Client: The target is guanylate kinase from an unclassified Flavobacteriales bacterium: MPSKIIIVSGVSGSGKTTLVNYLLNRKEFNLEFSISACSRAQRPSEVHGKDYLFLSNLEFKNKIDCDEFLEWEEVYVNHFYGTLKSSAELILKSGKNILFDVDVKGALSIKKYFKKNALTIYIQPPSIEVATKRLIERETESKQDLNYRINKMQEEMKFGNEMDCMVINDDLELAQSKIYNYVKDFLIK

The starting design is an 84-residue minibinder: QEEREAIRRKVLEFVESGELSSESLDKLFIELPGFEPEDVIRTLIEFGNADFLERYFQSDDQGPLPPQERYAYQRVFLRVIAEQ

Here is the predicted structure of the unmutated complex.
């Protein structure tokens, strides 16, 4: 059976992190995160090629120009993260399935590259009001950051229709069952 | 030793300079290159931020911090708290 790619995306307040961890803990799915490239300094305990591919900013930008990334993002000025096409292909050749946890834009980019071998799953809250309440109740957001996340949430929900599957996360156990079945049905094919 | 003291100074500057928020933590976690997540997390807890970190690591990760980085810090946080 050829290795497959599972791509999970979702908005702030959707509970995406919980569902991603749930999938990773399903040993039968043989899922693994792809090794990312980043432009930050390596930490003493990290191993180049295992934890990350540590690139200089210049090397990262050159690889962008050469179309070597499946997806990439400049998270802060001169702080880049991304997934090399070659890195993902190495994991697939090893017989493991890949899990991507990315935004909608990254998900569509990866889907375009892998086509039928990739499944996109969008995690949505029951409503924007529920997601907003979840963010507020955490009490970890500044007023400006909260507004930014709400606006991003509204924009990303418009693109949910472009995903292969949708999971509305209202009841966690039901959401887990639904995402489990989507992944299982896809991996069997 | 010298690395631990440098970490403590950086975290102290962060805590003294403004309000702790998800945005400021995401930035700190990215901009403290070369420091181990365990040292950063233990220092933040020493400054009285355990409850905030607990809330920060509850679901939802749409901030600038990449998910793999967030998971790495979260795993360290949970381990350190379990030791207490």
């Amino acid at each position: 059976m050829p290795s497959k790619i599972i791509i999970v995306s979702g908005v702030s307040g959707s509970g995406k992190t919980t569902l991603v961890n749930y999938l990773l803990n399903r040993k039968e799915f043989n899922l693994e995160f792809s090794i990312s490239a980043c432009s930050r300094a390596q930490r003493p305990s990290e191993v180049h090629g295992k934890d990350y591919l540590f690139l200089s900013n210049l090397e990262f930008k050159n690889k962008i120009d050469c179309d070597e990334f499946l997806e990439w993002e400049e998270v802060y000025v001169n702080h880049f993260y991304g997934t090399l096409k070659s890195s993902a292909e190495l994991i697939l050749k090893s017989g493991k399935n890949i899990l991507f946890d990315v935004d909608v834009k990254g998900a569509l980019s990866i889907k375009k590259y892998f086509k039928k071998n990739a499944l996109t799953i969008y995690i949505q809250p029951p409503s924007i009001e529920v997601a907003t309440k979840r963010l507020i109740e955490r009490e970890t957001e500044s007023k400006q950051d909260l507004n930014y996340r709400i606006n991003k949430m509204q924009e990303e929900m418009k693109f949910g229709n472009e995903m292969d599957c949708m999971v509305i996360n209202d009841d966690l156990e039901l959401a887990q069952s639904k995402i489990y079945n989507y992944v299982k049905d896809f991996l069997i094919k | 030793q010298e690395e631990r003291e440098a970490i403590r100074r950086k975290v102290l500057e962060f805590v003294e300079s403004g309000e702790l928020s998800s945005e400021s933590l995401d930035k700190l976690f990215i901009e403290l290159p070369g420091f181990e997540p365990e040292d950063v997390i233990r220092t933040l807890i020493e400054f009285g931020n355990a409850d905030f970190l607990e809330r920060y690591f509850q679901s939802d990760d749409q901030g600038p911090l990449p998910p793999q980085e967030r998971y790495a810090y979260q795993r360290v946080f949970l381990r350190v708290i379990a030791e207490q």

How does it sit?

Consultant: Its second helix lies against the target's Tyr76, Thr140 and Arg149, and the following loop meets the target's Arg43 to Ser45. A later loop reaches the target's Val11 to Gly13, and the fifth helix begins beside the target's Arg40, Tyr52 and Tyr81. Nothing here is measured in a lab: the structures are computed, and each effect is judged from the predicted interface.

Client: What about lysine in place of the binder's Ser22 and leucine in place of Glu69?

Consultant: Ser22, in helix two, hydrogen-bonds to the target's Thr140 and Glu141. Glu69, in helix five, forms salt bridges with the target's Arg40 and Arg43. The modelled interaction gets much weaker, and the mutant cannot be placed reliably. Leucine cannot pair with arginines, a plausible cause, though either substitution could be responsible.

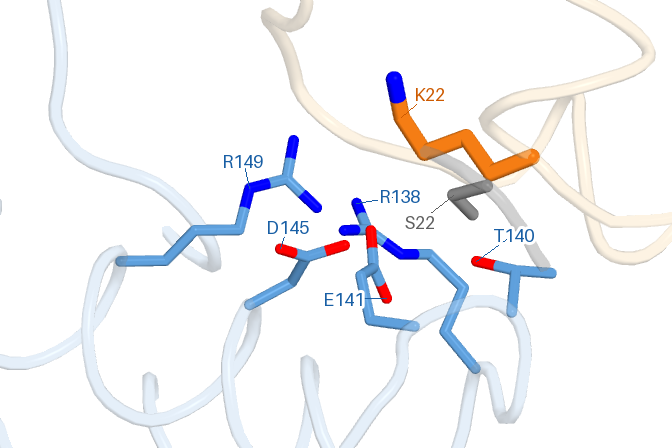
Lysine (orange) in place of Ser22 (gray), with target residues including Thr140 and Glu141 in blue. Here and below, any dashes link polar atoms that lie close in one sampled model; a bond that most other predictions lack is treated as absent in the text.

Client: And glycine in place of Ser22, with aspartate in place of Glu23?

Consultant: Ser22 bonds to the target's Thr140 and Glu141, while Glu23 rests against the target's like-charged Asp145. The prediction is essentially unchanged, so the start remains the running best. Gly22 keeps the backbone bond to the target's Thr140, and Asp23 keeps the charge mismatch. The serine hydroxyl appears dispensable.

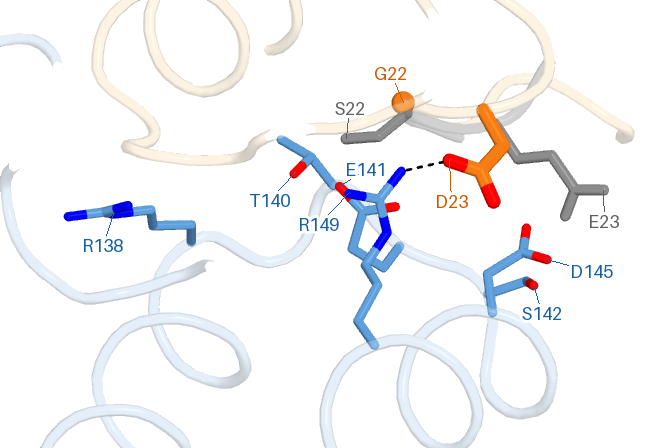
Glycine in place of Ser22 and aspartate in place of Glu23, near the target's Thr140 and Asp145.

Client: How about lysine in place of Arg55 and serine in place of Glu69?

Consultant: Arg55, in helix four, bonds to the backbone of the target's Arg138, and Glu69 holds the target's arginine pair. This mutant comes out behind in the prediction. Lys55 keeps contact but loses the bond; Ser69 bonds to the target's Tyr52 but forms no salt bridges. Both losses may contribute.

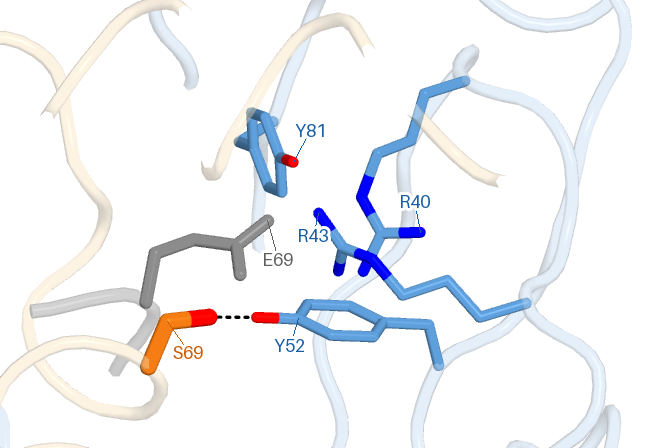
Serine in place of Glu69, with the target's Arg40, Arg43, Tyr52 and Tyr81.

Client: What does leucine in place of Glu23 do?

Consultant: Glu23 sits against the target's acidic Asp145. Predicted binding holds level, and the substitution is not kept. Leu23 contacts the target's Asp145 and Arg149, but the binder's Asp26 loses its salt bridge to that arginine, perhaps offsetting any relief from repulsion.

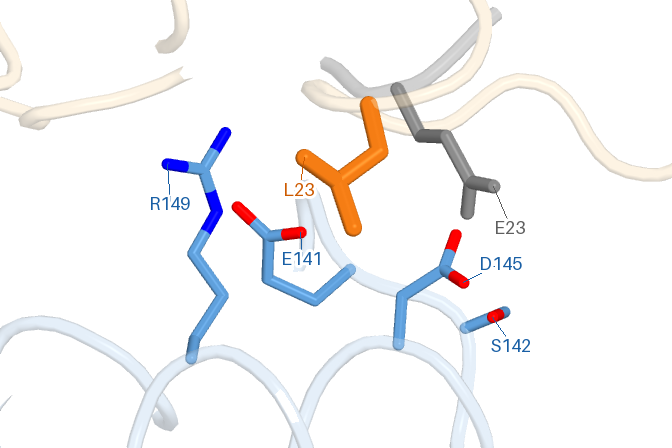
Leucine in place of Glu23, beside the target's Asp145 and Arg149.

Client: And glutamate in place of Gly34, with arginine in place of Tyr71?

Consultant: Gly34, in a loop, only brushes the target's Ala41 to Pro44, and Tyr71, in helix five, grazes the target's Asn21. The pair is predicted to improve binding and becomes the running best. Arg71 lies against the target's Phe33 and forms a salt bridge with its Asp101, while Glu34 hardly engages. That suggests the new charge pair matters more, though neither substitution appears alone.

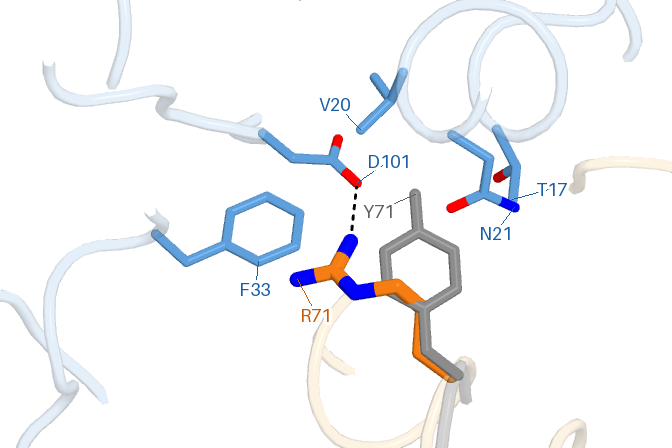
Arginine in place of Tyr71, with the target's Asn21, Phe33 and Asp101.

Client: What about lysine in place of Glu69 and methionine in place of Tyr73?

Consultant: Glu69 pairs with the target's Arg40 and Arg43; Tyr73, on the same helix, just skims the latter. This mutant is expected to reduce affinity sharply. No dependable binding position emerges. A positive lysine facing arginines is the likely trouble, but methionine may share the blame.

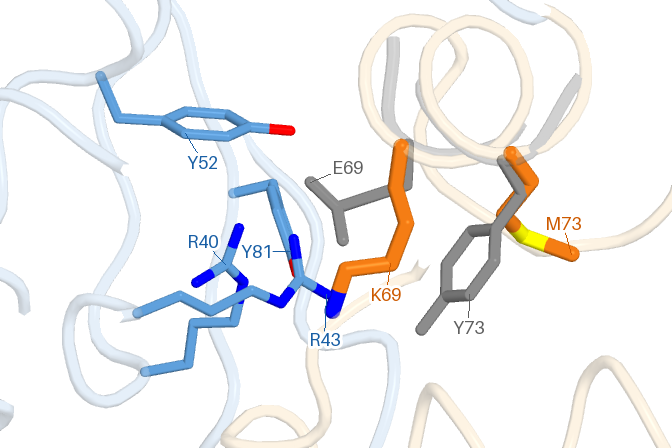
Lysine in place of Glu69 and methionine in place of Tyr73, overlaid on the earlier design's pose by the target's Arg40 and Arg43.

Client: How about leucine in place of Ile30 and asparagine in place of Gln62?

Consultant: Ile30, in helix two, rests on the target's Val75 and Tyr76. Gln62, in a loop, bonds to the target's Gly10 and, through its own backbone, to the target's Ser12 and Lys152. The modelled interaction gets stronger, and both substitutions carry forward. Leu30 keeps the same hydrophobic partners, while Asn62 retains those bonds and adds side-chain bonds to the target's Ser12 and Glu156. The shorter amide may fit this polar site better, though leucine could also help.

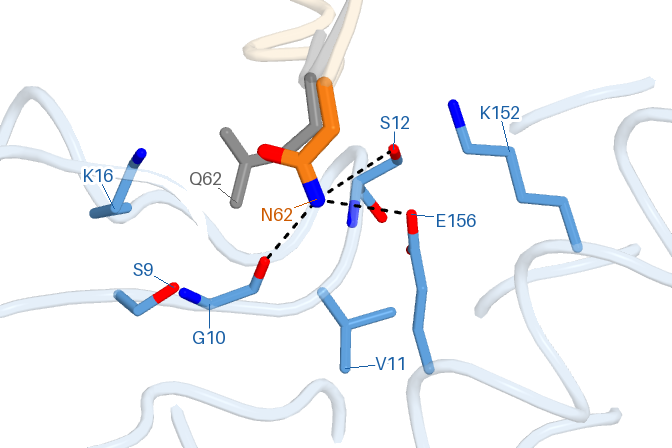
Asparagine in place of Gln62, among the target's Gly10, Ser12, Lys152 and Glu156.

Client: And leucine in place of Ser59, with asparagine in place of Asp61?

Consultant: Ser59, in helix four, touches the target's Arg138, and the loop residue Asp61 forms salt bridges with the target's Arg138 and Arg149. The prediction shows a tie, so neither is kept. Asn61 gives up the bridges, while Leu59 spreads across the target's Gly13, Arg134 and Arg138. Added packing may compensate for lost charge pairing.

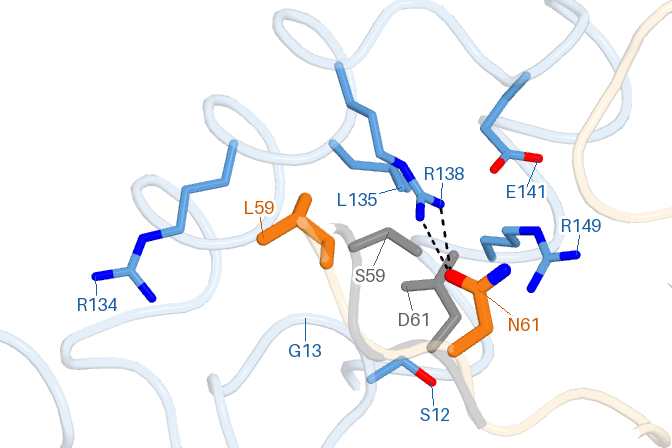
Leucine in place of Ser59 and asparagine in place of Asp61, near the target's Arg134, Arg138 and Arg149.

Client: What about valine in place of Ser21 and glutamate in place of Leu30?

Consultant: Ser21, in a loop, touches the target's Glu141 and Ser142, and Leu30 covers the target's Val75 and Tyr76. Together the substitutions are predicted to impair binding. Val21 keeps the same neighbours, but Glu30 loses the target's Val75, and the binder's Glu31 lets go of the target's Tyr76. A charge probably suits this hydrophobic patch poorly, although valine's effect is not separated out.

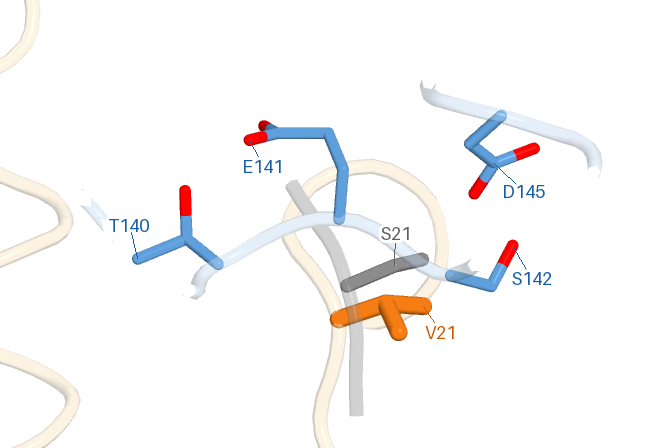
Valine in place of Ser21, beside the target's Glu141 and Ser142.

Client: And lysine in place of Glu36, with glutamate in place of Asp61?

Consultant: Glu36, in a loop, lies on the target's Pro44 and bonds to the backbone and side chain of its Ser45. Asp61 bridges the target's Arg138 and Arg149. The mutant comes out far behind in the prediction. Lys36 scarcely reaches the serine, and Glu61 keeps a salt bridge only to the target's Arg149. Lysine's inability to accept hydrogen bonds and glutamate's extra length could both matter.

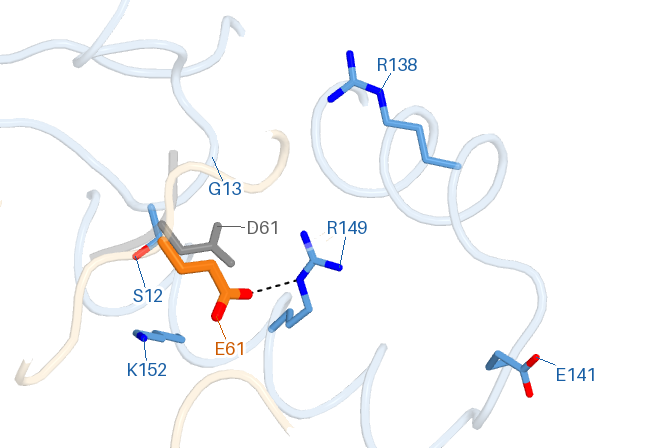
Glutamate in place of Asp61, with the target's Ser12, Arg138 and Arg149.

Client: What does methionine in place of Gln74 do?

Consultant: Gln74, in helix five, makes only glancing contact with the target's Thr17. Expected affinity stays about the same, and the running best stands. Methionine is equally peripheral, which probably explains the indifference.

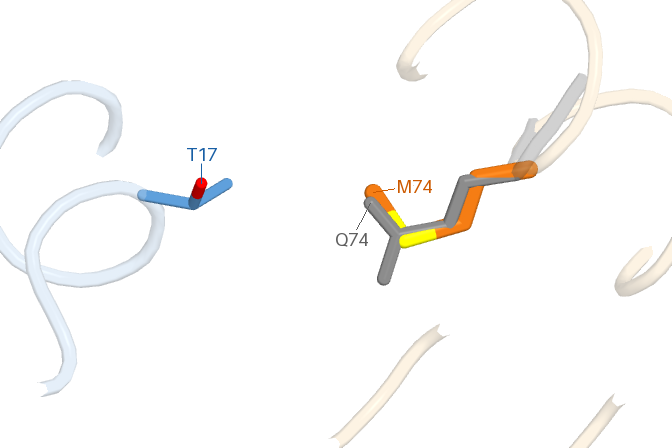
Methionine in place of Gln74, near the target's Thr17.

Client: How about histidine in place of Glu31 and threonine in place of Glu69?

Consultant: Glu31, in helix two, touches and bonds to the target's Tyr76, while Glu69 engages the target's Arg40, Arg43, Tyr52 and Tyr81. The modelled interaction gets far weaker. His31 keeps contact without the bond, and Thr69 retains only a bond to the target's Tyr52. Missing salt bridges are again the suspect, though not in isolation.

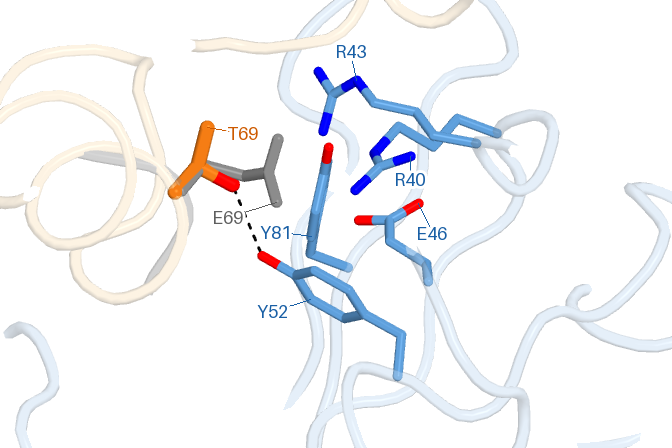
Threonine in place of Glu69, with the target's Arg40, Arg43 and Tyr52.

Client: And asparagine in place of Glu36?

Consultant: Glu36 holds the target's Pro44 and Ser45. This substitution is expected to reduce affinity. Asn36 loses the hydrogen bonds and only grazes the serine, suggesting that the site needs glutamate's reach, its charge, or both.

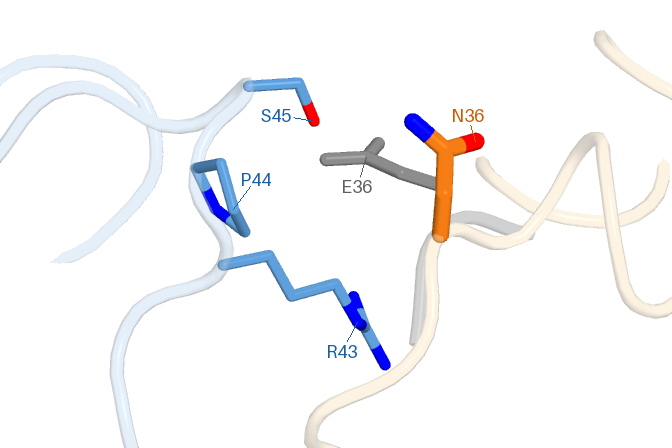
Asparagine in place of Glu36, by the target's Pro44 and Ser45.

Client: What about alanine in place of Pro33?

Consultant: Pro33, in a loop, nestles against the target's Arg40 and His79, and its backbone bonds to the target's Arg43. Alanine comes out ahead in the prediction and joins the running best. The backbone bond survives and the binder's Tyr73 gains a bond to the same arginine, but the proline's packing goes, as do bonds from the binder's Ser22 to the target's Thr140. A more flexible loop may settle better; the contacts alone do not explain the gain.

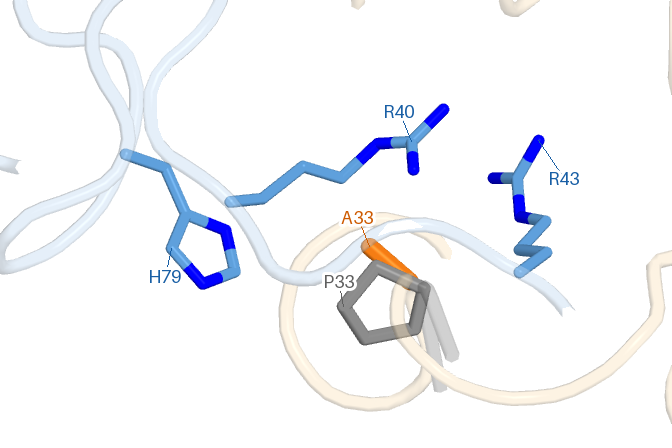
Alanine in place of Pro33, with the target's Arg40, Arg43 and His79.

Client: And asparagine in place of Glu36, with tryptophan in place of Gln68?

Consultant: Glu36 still bonds to the target's Ser45. Gln68, in helix five, bonds to the backbone of the target's Asp51 and touches its Tyr52. The pair is predicted to impair binding severely. Asn36 has no lasting contact, and Trp68 lies against the target's Phe33 and Tyr52 without the backbone bond. Asparagine alone costs less, so tryptophan may add harm, though that comparison comes from a binder still carrying Pro33.

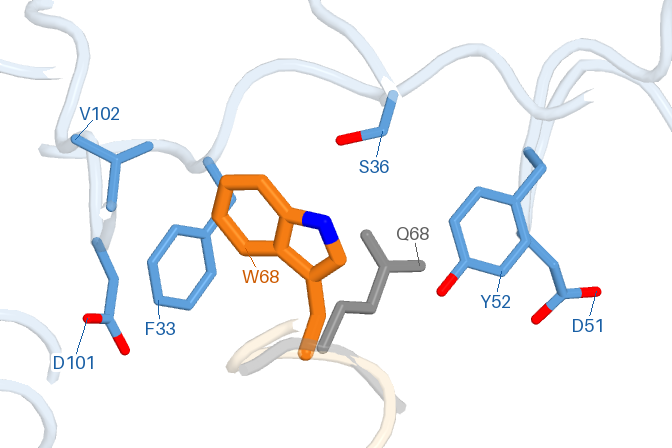
Tryptophan in place of Gln68, among the target's Phe33, Asp51 and Tyr52.

Client: Which design is best overall?

Consultant: The one with leucine in place of Ile30, alanine in place of Pro33, glutamate in place of Gly34, asparagine in place of Gln62 and arginine in place of Tyr71. It comes out far ahead of the start in the prediction, with a confidently modelled interface. Its sequence is: QEEREAIRRKVLEFVESGELSSESLDKLFLELAEFEPEDVIRTLIEFGNADFLERYFQSDDNGPLPPQERRAYQRVFLRVIAEQ

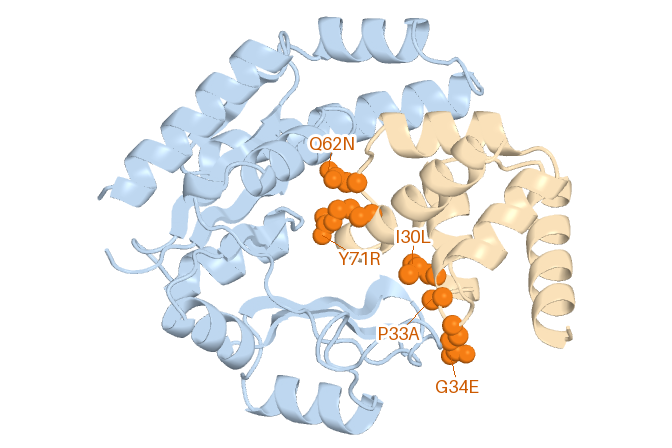
The final complex, with the target pale blue, the binder pale orange and side chains that differ from the start as orange spheres.

Client: So what does this target want from a binder?

Consultant: The predictions favor glutamate at binder position 36, reaching the target's Ser45, and at 69, pairing with the target's Arg40 and Arg43. A single substitution supports the first; every mutant lacking the second falls behind, though each carries another change.

They also favor alanine over proline at binder position 33. On evidence from paired substitutions, they favor a hydrophobic side chain at 30 against the target's Val75 and Tyr76, asparagine at 62 for the target's Ser12 and Glu156, and arginine at 71 for the target's Asp101. Binder positions 23 and 74 appear tolerant.

For predicted affinity, avoid shortening, neutralizing or reversing the charge of the binder's Glu36 or Glu69, and be wary of a charge at position 30 or a bulky aromatic at 68.